# Mutations in an antibody Fv directed at valine--tRNA ligase

The binder, an antibody Fv, covered a largely helical surface of valine--tRNA ligase from Gammaproteobacteria. On this surface, lysine, arginine and glutamate side chains lay among small residues and a nonpolar patch of phenylalanine, alanine, proline and valine.

Target sequence, possibly a single domain of the enzyme: MDGAELLIPMAGFIDKDAEIARLAKEMAKLDGEIAAIEGKLSNEGFVSRAPEAVVAKERDRLAACKEGKVKLQEQQATIAAL

Starting design: VH: EVQLVESGGGLVQPGGSLRLSCAASGFTFNNYDIHWVRQAPGKGLEWVAYIDPYAGFTSYADSVKGRFTISADTSKNTAYLQMNSLRAEDTAVYYCARGSWLLGGAIDYWGQGTLVTVSS VL: DIQMTQSPSSLSASVGDRVTITCRASQSDSYIDAWYQQKPGKAPKLLIYSVKNLQSGVPSRFSGSRSGTDFTLTISSLQPEDFATYYCQQNYGLTFTFGQGTKVEIK

Predicted complex (target, then binder):
């Protein structure tokens, strides 16, 4: 890992700030997705009339987005503590 | 900015087929529904169909069931309306539009429309 | 599909007038009530969603309300730029229906 080791400490400090910003951007994207799915699932007409499999797919998507956001929050906290 | 650009309109004979495209940009395609809404000359708005691009789920107005197919290619951020067995009463401006469940399912952005004329 | 009756089909009013447009659904359990404005040669524009919520950038003179199966768009003080056709829309999950439209003409 020639040159990469010398860049990693300096790029690691620069990458730390860039990585925190990247994670914040990814979390913001998930927030938008979560809000959209929650909007759909709060609509009584959609939930009561759509096929049960379609509603279940949206509920699974919501759970996956929320879990993904928690993981990104943990990663951001770990990097910030360095 | 949110943009929806329709294409593929034109003149077609009764019984013919036409495929409309809706190129979307400026938003996360999978988070929104895509609608087709048509307006015959001098007439009101008529909802045609929508697709949930993430689930691939579709819904159609009774007037087009069995003749029209809505689809999406999420890798291209594009929705399509395949129109078969076209009739004179299908003559309209066809709008592509975005449905937002953040707004209770309301249609918040519209394209400029593409004209479909079905005439002998 | 759900039947909607929008009234009036047209009206004439002066600048400053209060204008009311009504949609009546054939069923009482509508969940989505939106209003759209369309000017000649232009695509429609969302005004109101979920009965009474103003879309961003829509002037506060526009308001929406619901009483039973009647859904109302009100323009509190008509302006020259409000000359347009207005459509209500309802959604019962999987299907969408527009009213027939109301053309508002400025005297």
């Amino acid at each position: 890992m020639d040159g990469a080791e010398l860049l990693i400490p300096m790029a690691g400090f620069i990458d730390k700030d860039a990585e925190i910003a990247r994670l914040a951007k990814e979390m913001a994207k998930l927030d938008g997705e979560i809000a959209a799915i929650e909007g759909k699932l709060s609509n009584e007409g959609f939930v009561s009339r759509a096929p049960e499999a379609v509603v279940a797919k949206e509920r699974d998507r919501l759970a996956a987005c929320k879990e993904g956001k928690v993981k990104l929050q943990e990663q951001q906290a770990t990097i910030a503590a360095l | 900015e949110v943009q929806l650009v329709e294409s593929g309109g034109g003149l077609v004979q009764p019984g013919g087929s036409l495929r409309l495209s809706c190129a979307a940009s400026g938003f996360t395609f999978n988070n929104y529904d895509i609608h087709w809404v048509r307006q015959a000359p001098g007439k009101g708005l008529e909802w045609v169909a929508y697709i949930d691009p993430y689930a691939g789920f579709t819904s159609y107005a009774d007037s087009v069931k069995g003749r029209f197919t809505i689809s999406a290619d999420t890798s291209k951020n594009t929705a399509y309306l395949q129109m078969n067995s076209l009739r004179a009463e299908d003559t309209a401006v066809y709008y592509c539009a975005r449905g937002s469940w953040l707004l209770g399912g309301a249609i918040d952005y519209w394209g400029q429309g593409t004209l479909v004329t079905v005439s002998s | 599909d759900i039947q909607m009756t929008q009234s009036p089909s047209s009206l004439s009013a002066s600048v400053g007038d209060r204008v009311t447009i009504t949609c009546r659904a054939s069923q009482s359990d509508s969940y989505i009530d939106a209003w759209y404005q369309q000017k000649p040669g232009k695509a429609p524009k969302l005004l109101i969603y979920s009965v009474k919520n103003l879309q961003s950038g829509v002037p506060s003179r526009f308001s929406g309300s619901r009483s039973g199966t009647d859904f109302t768009l009100t323009i509190s003080s008509l302006q020259p730029e409000d000359f347009a056709t207005y459509y209500c829309q309802q959604n019962y999950g999987l299907t969408f229906t527009f009213g027939q439209g109301t053309k508002v003409e400025i005297k």

All structures and outcomes described here were computed rather than measured, and may not reflect real binding. Binder residues are labelled HC (heavy chain) or LC (light chain), and residues without a label belong to the target. Numbering is sequential along each chain. Each mutant was made from, and compared with, the working design, meaning the best design up to that point.

## Mutant 1

With HC N30->G + HC Y54->K + HC L102->F + HC G104->A in place, the binder was predicted to fall far short of the starting design. Originally, the HC N30 backbone hydrogen-bonded to R61, HC Y54 lay against K57 and R61, HC L102 covered A35 and A36, and HC G104 grazed N43. The mutant could not be placed reliably on the target. A lysine facing K57 and R61 may have been repelled, although its effect was not isolated.

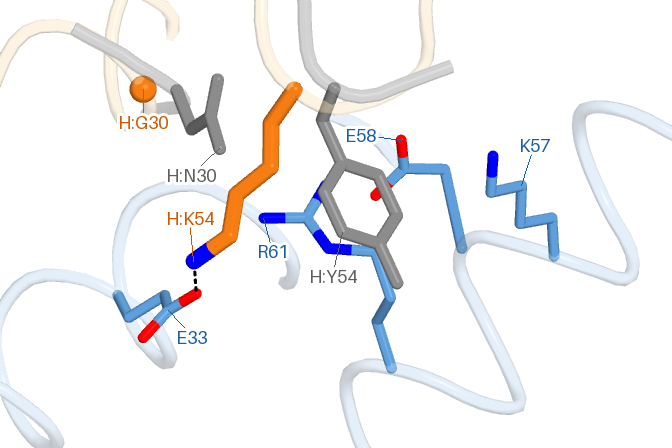
HC Y54->K and HC N30->G near E33, K57, E58 and R61, with old side chains in gray, new ones in orange and target residues in blue. Only one of the repeated predictions is pictured each time, with dashes for its possible hydrogen bonds; only those that persist from model to model count as bonds in the text.

## Mutant 2

The modelled interaction made by the HC Y54->F + HC L102->G + LC L94->G mutant lost strength against the working design. HC position 54 gave up its hydroxyl beside K57 and R61, while the glycines removed the side chains that had met A35 and A36 (HC L102) and R49 and A50 (LC L94). No dependable complex emerged, so reduced packing and looser loops were only possible explanations.

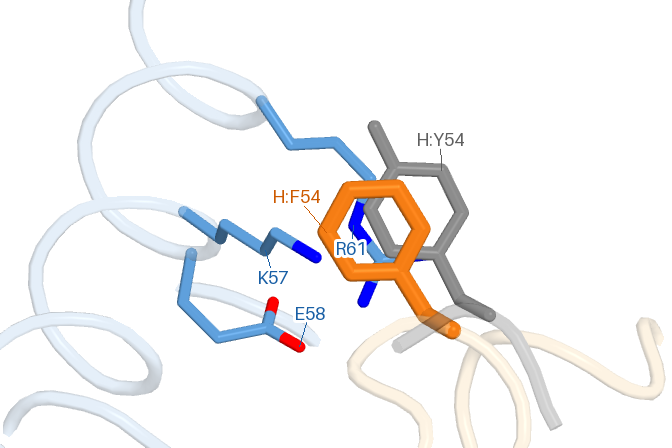
HC Y54->F beside K57, E58 and R61.

## Mutant 3

Predicted binding to the target after HC L102->T + HC G104->A was improved. In CDR-H3, the smaller threonine rested on helical A35 and A36 as leucine had, and alanine lost the glycine's faint contact with N43. The gains appeared in CDR-L3, where LC Y92 settled against G45 and LC T95 hydrogen-bonded to R49, suggesting an indirect effect on how the Fv sat. Both mutations were carried forward.

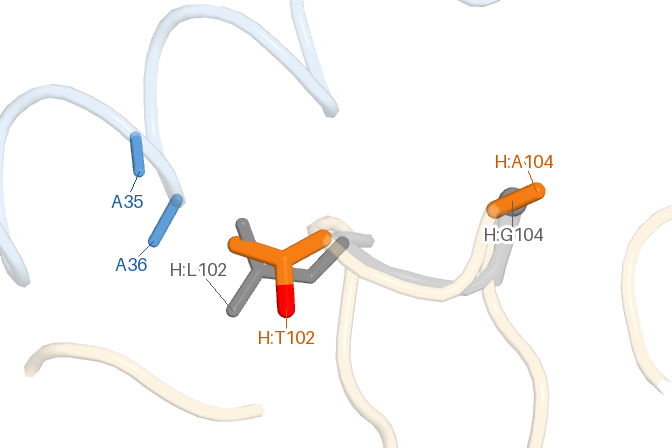
HC L102->T and HC G104->A with A35 and A36.

## Mutant 4

With HC A55->D + LC V51->A + LC L94->F in place, the binder was predicted to underperform the working design. HC A55 in CDR-H2 had only brushed V54, K57 and E58; the aspartate leaned on K57 and brought its negative charge close to E58, a plausible cost with no salt bridge to offset it. LC F94 kept the leucine's contacts with R49 and A50 but, in this mutant, missed F46. Neither residue at LC position 51 engaged the target consistently.

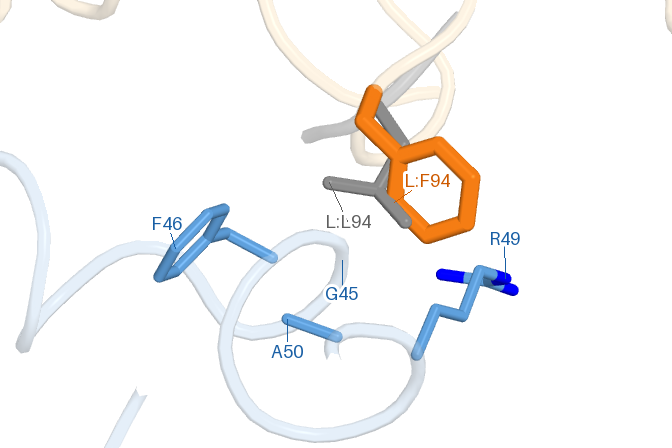
LC L94->F among G45, F46, R49 and A50.

## Mutant 5

The computed interaction made by the HC Y54->D + HC A55->W + HC W101->E mutant was far weaker than that of the working design. Acidic side chains replaced the rings that had covered K57 and R61 (HC Y54) and G39, K40 and N43 (HC W101), and a bulky ring replaced the alanine near V54. The binding geometry was uncertain. Opposite charge may have been a poor substitute for aromatic packing along lysine and arginine side chains.

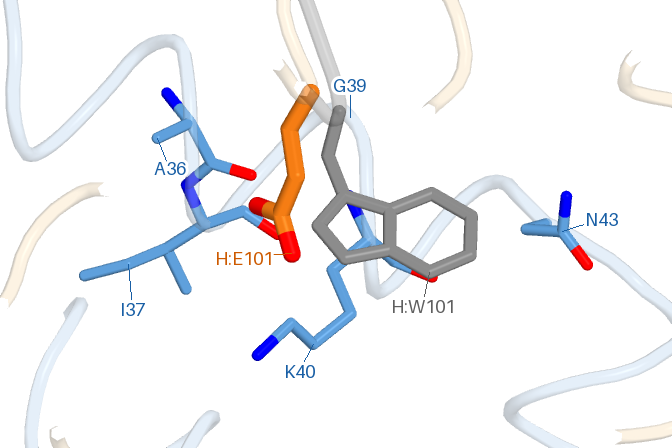
HC W101->E, laid onto the working design's pose, near A36, G39, K40 and N43.

## Mutant 6

Expected binding to the target after HC N31->S + LC G93->S was greatly reduced. HC N31 in CDR-H1 had touched E33 and hydrogen-bonded to R61, while LC G93 had skimmed N43, G45 and F46. The mutant had no well-defined placement. Serine may have been too short to reach R61 at the first site, or an unwelcome addition where CDR-L3 relied on glycine's flexibility.

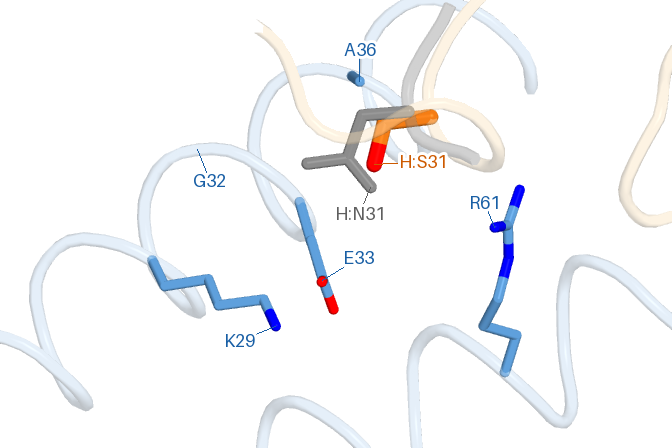
HC N31->S with G32, E33, A36 and R61.

## Mutant 7

With LC I32->N + LC T95->I in place, the binder roughly matched the working design in predicted binding. LC N32 in CDR-L1 grazed N43, as isoleucine had. LC I95 gave up the threonine's hydrogen bond to R49, and HC T102 slipped off A36, which suggested that neither contact was essential. The mutations were not adopted.

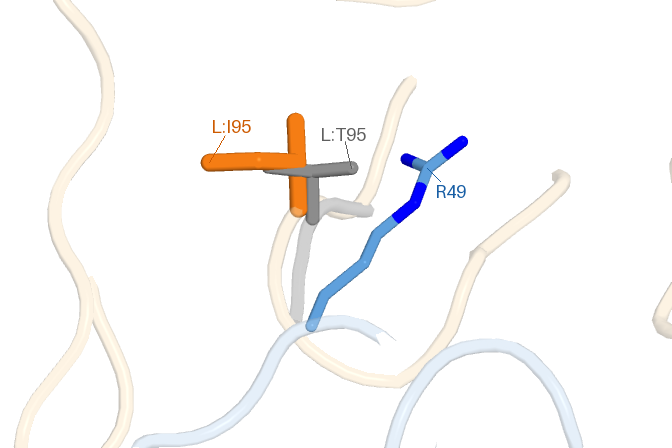
LC T95->I beside R49.

## Mutant 8

The predicted interaction made by the HC N30->S + HC G56->D + HC F57->Y + LC T95->I mutant lost strength against the working design. The backbone hydrogen bond from HC position 30 to R61 faded to a slight touch. HC Y57 preserved the packing on P51 and V54, and HC D56, like the glycine, found no steady partner.

Around R49, hydrogen bonds from LC T95 and the LC Y92 backbone gave way to an LC D29 salt bridge and a different LC Y92 hydrogen bond. HC W101 reached F46, but HC T102 left A36 and LC Y92 left G45. This mixed exchange pointed to no single cause.

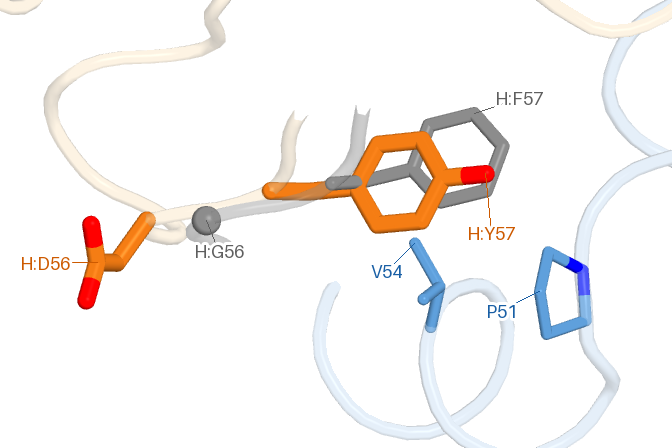
HC F57->Y and HC G56->D near P51 and V54.

## Mutant 9

Modelled binding to the target after HC D52->H + LC G93->K was sharply reduced. HC D52 in CDR-H2 had formed a salt bridge with K40, despite lying near E58. Histidine hydrogen-bonded to both and pressed against F46, V54 and E58, while LC K93 only brushed R49. The Fv shifted, with HC N31 gaining A36 and HC A55 gaining V54 and K57, but CDR-H3 losing A35, A36 and G39. The new contacts apparently did not make up for the lost charge pair and CDR-H3 packing.

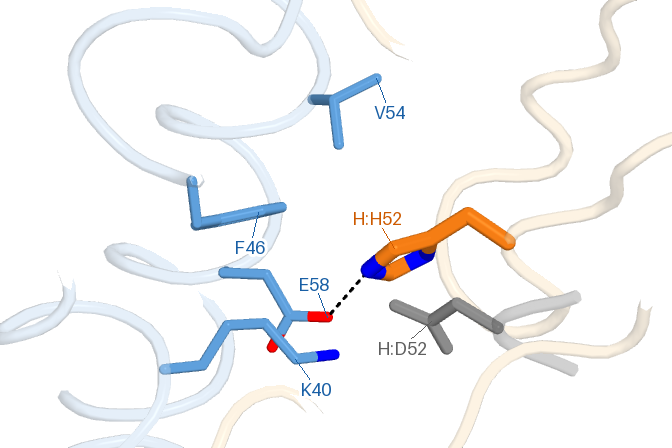
HC D52->H among K40, F46, V54 and E58.

## Mutant 10

With HC N31->D + HC A106->G in place, the binder was expected to underperform the working design by a wide margin. Its position on the target was unresolved. Aspartate put a negative charge where the neutral HC N31 had bridged E33 and R61, so repulsion by E33 was plausible. HC A106 had made no lasting target contact, but glycine there could have loosened CDR-H3.

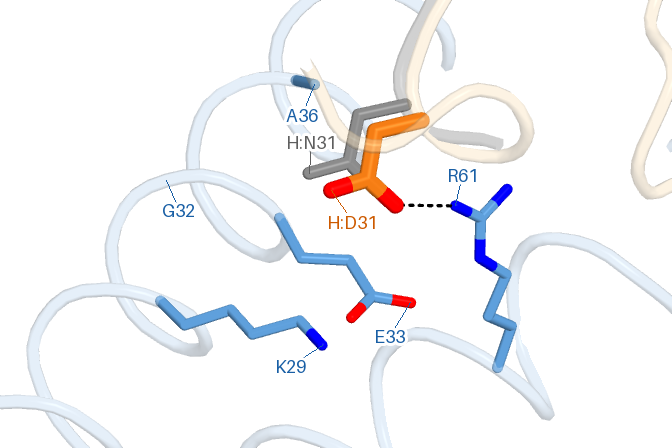
HC N31->D near K29, E33, A36 and R61.

## Mutant 11

The modelled interaction made by the HC Y54->P + HC W101->F + LC Y92->K mutant lost much of the working design's strength. HC Y54 had lain along K57 and R61, with a backbone hydrogen bond to K57, and HC W101 had spanned G39, K40 and N43. LC Y92 had covered G45 and R49, with a backbone hydrogen bond to the latter. No trustworthy structure resulted; lost aromatic surface, or a proline distorting CDR-H2, could have been responsible.

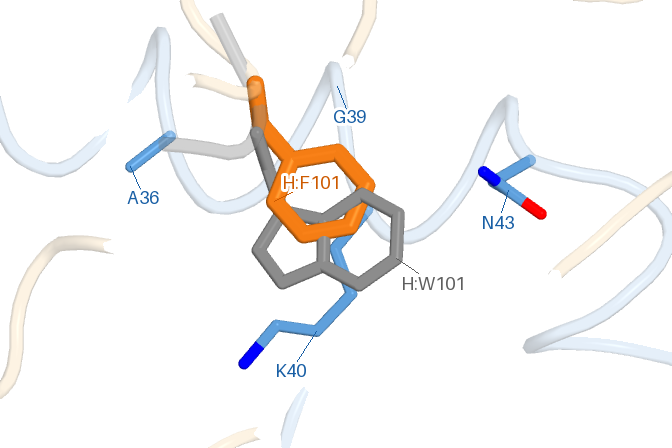
HC W101->F with A36, G39, K40 and N43.

## Mutant 12

Computed binding to the target after HC D52->F + HC F57->L + LC T95->N was much reduced. The original residues had supplied a salt bridge to K40, packing on P51 and V54, and a hydrogen bond to R49, respectively. The new contacts could not be established. By analogy with mutant 9, removal of the HC D52 charge was a likely contributor.

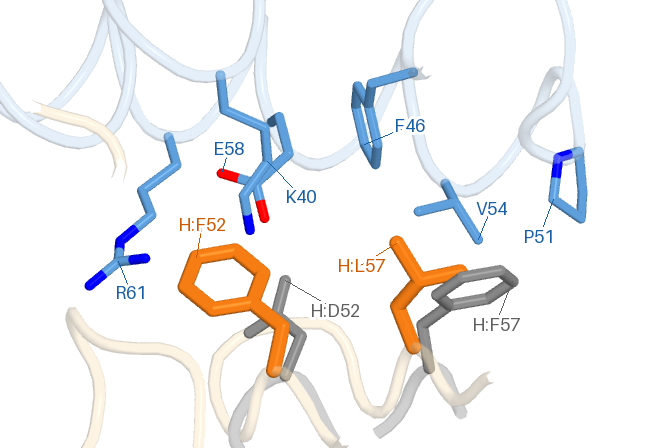
HC D52->F and HC F57->L, laid onto the working design's pose, near K40, F46, P51, V54 and E58.

## Mutant 13

With HC D33->Y + HC F57->W + LC I32->V + LC Y92->V in place, the binder was predicted to trail far behind the working design. HC Y33 exchanged a salt bridge with K40 for simple packing. LC V92 kept only a trace of the tyrosine's hold on R49 and none on G45, and LC V32 drew away from N43. LC L94 also lost A50, and LC T95 its bond to R49.

HC W57 added A50 to P51 and V54, and packing appeared elsewhere on A36, N43 and E58. These gains may have been outweighed by the broad loss of CDR-L3 contact.

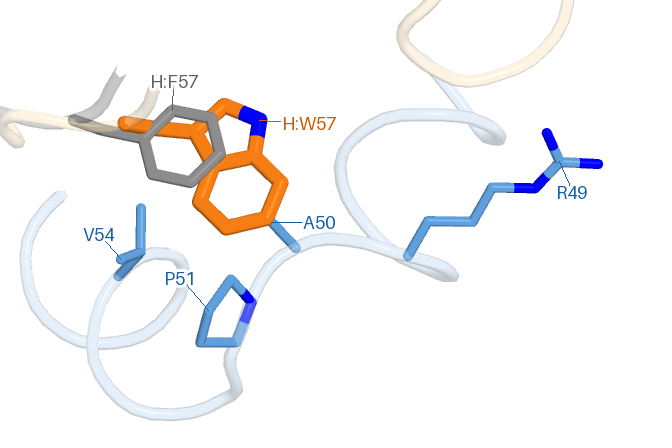
HC F57->W beside R49, A50, P51 and V54.

## Mutant 14

The expected interaction made by the HC D52->N + LC Y92->F + LC T95->D mutant weakened greatly relative to the working design. Asparagine kept the shape of HC D52 without the charge that had paired with K40. The other mutations removed the hydroxyl from the ring on G45 and R49 and replaced a hydrogen-bonding partner of R49. No clear binding mode was found, but the result again fitted a need for aspartate at HC position 52.

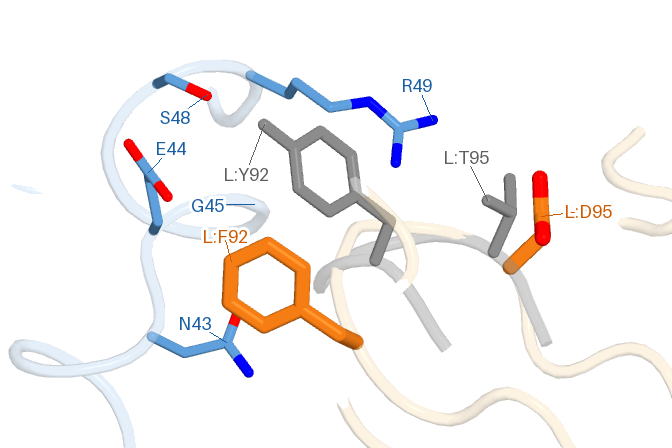
LC Y92->F and LC T95->D, laid onto the working design's pose, near N43, G45, S48 and R49.

## Mutant 15

Predicted binding to the target after HC N31->E + HC T102->V + LC G93->R fell steeply. Glutamate introduced an acid next to E33, valine removed the hydroxyl beside A35 and A36, and arginine added bulk where glycine had skirted N43, G45 and F46. The complex was too uncertain to interpret, though earlier mutants altered at HC N31 or LC G93 had fared similarly.

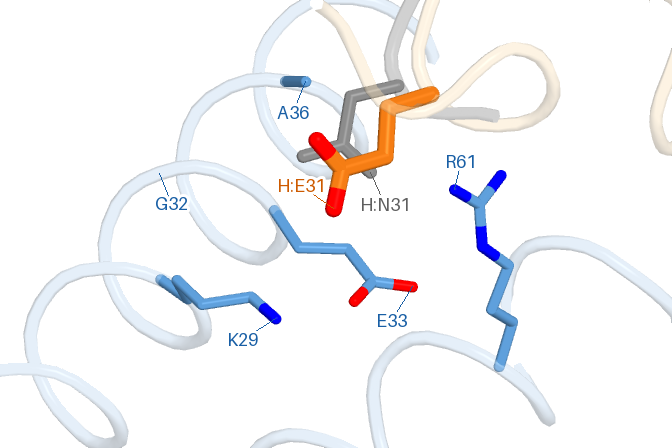
HC N31->E with K29, G32, E33 and R61.

## Mutant 16

With HC F57->L + LC L94->F + LC T95->I in place, the binder was predicted to outperform the working design. HC L57 still sat on P51 and V54, LC F94 presented a larger, aromatic surface to F46, R49 and A50, and LC I95 dropped the hydrogen bond to R49. Nearby, HC Y54 reached E58, HC A55 closed on V54 and HC W101 met F46.

A better fit around the nonpolar patch may have outweighed the loss of the HC D33 salt bridge to K40 and of packing on A36 (HC T102) and G45 (LC Y92). Each mutation had appeared before in a mutant that brought no gain, and none could be credited alone. All three were carried forward.

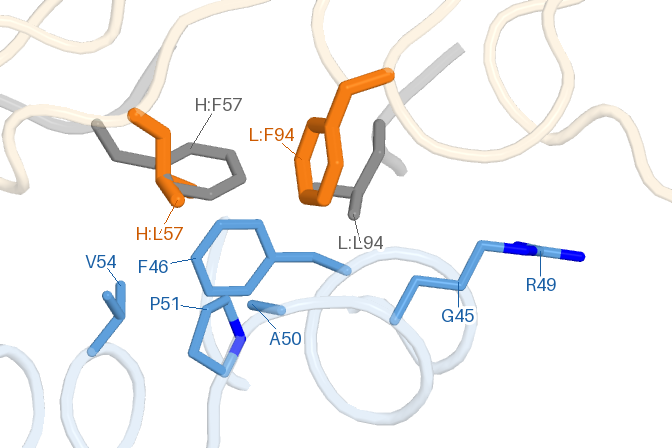
LC L94->F and HC F57->L around F46, R49, A50, P51 and V54.

## Mutant 17

The computed interaction made by the HC D33->S + HC A55->D + LC I32->N + LC V51->A mutant gained strength over the working design. HC D33 had by then only grazed K40, and serine made no steady contact. HC D55 kept the alanine's contact with V54 and formed a salt bridge with K40, although it also lay against the like-charged E58. LC N32 lightly touched N43, and LC position 51 stayed out of the interface. HC L57 moved from P51 to F46, while HC Y54 released E58 and HC W101 released F46.

The same aspartate had not paired with K40 in mutant 4, so its value probably depended on the surrounding residues. All four mutations entered the working design.

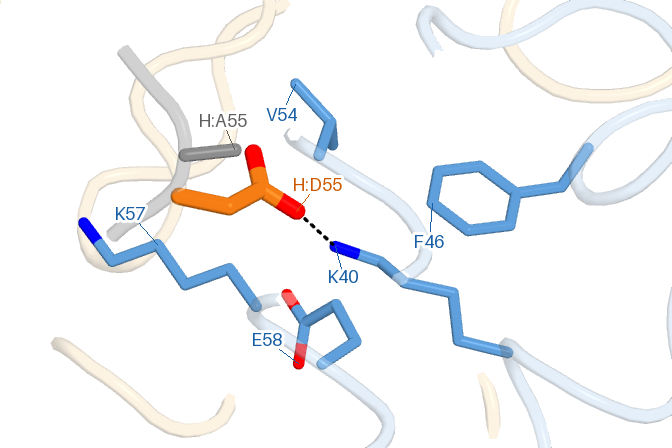
HC A55->D among K40, F46, V54, K57 and E58.

## Mutant 18

Modelled binding to the target after HC D55->R + HC L57->N + LC Y92->K + LC G93->Y was greatly reduced. In order, these reversed a charge paired with K40, put a polar group where leucine had covered F46 and V54, removed the ring on G45 and R49, and replaced a glycine whose backbone hydrogen-bonded to N43. No reliable arrangement was obtained, and any of these changes could have contributed.

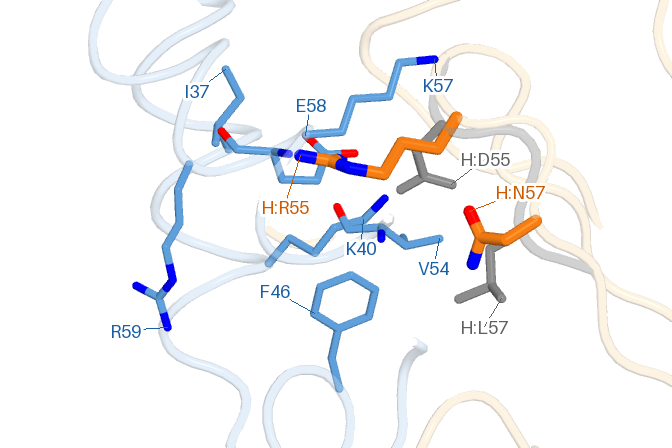
HC D55->R and HC L57->N, laid onto the working design's pose, near K40, F46, V54, K57 and E58.

## The final design and what the target favored

Mutant 17 was the best design overall, with far better predicted binding than the start. It carried HC D33->S + HC A55->D + HC F57->L + HC L102->T + HC G104->A + LC I32->N + LC V51->A + LC L94->F + LC T95->I.

Final design: VH: EVQLVESGGGLVQPGGSLRLSCAASGFTFNNYSIHWVRQAPGKGLEWVAYIDPYDGLTSYADSVKGRFTISADTSKNTAYLQMNSLRAEDTAVYYCARGSWTLAGAIDYWGQGTLVTVSS VL: DIQMTQSPSSLSASVGDRVTITCRASQSDSYNDAWYQQKPGKAPKLLIYSAKNLQSGVPSRFSGSRSGTDFTLTISSLQPEDFATYYCQQNYGFIFTFGQGTKVEIK

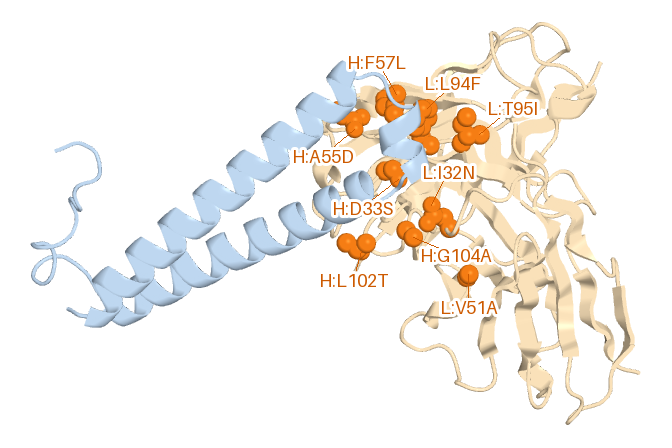
The final complex, with the target in pale blue, the binder in pale orange and side chains that differ from the start as orange spheres.

Because mutations always came in groups, preferences at single positions remained inferences. The predictions favored negative charge directed at K40, from HC D52 and, with suitable neighbours, HC D55. They also favored aromatic rings along the target's long basic side chains: HC Y54 on K57 and R61, HC W101 across G39, K40 and N43, and LC Y92 on G45 and R49. The patch of F46, A50 and V54 suited hydrophobic residues, with HC L57 and LC F94 the best pairing tried. Neutral HC N30 and HC N31 supplied hydrogen bonds to R61, compact HC T102 fitted over A35, and LC G93 let the backbone approach N43.

The predictions argued against mutants that removed the HC D52 charge, replaced HC N31 with serine or an acid, gave LC G93 a side chain, or replaced HC Y54, HC W101 or LC Y92, even with phenylalanine.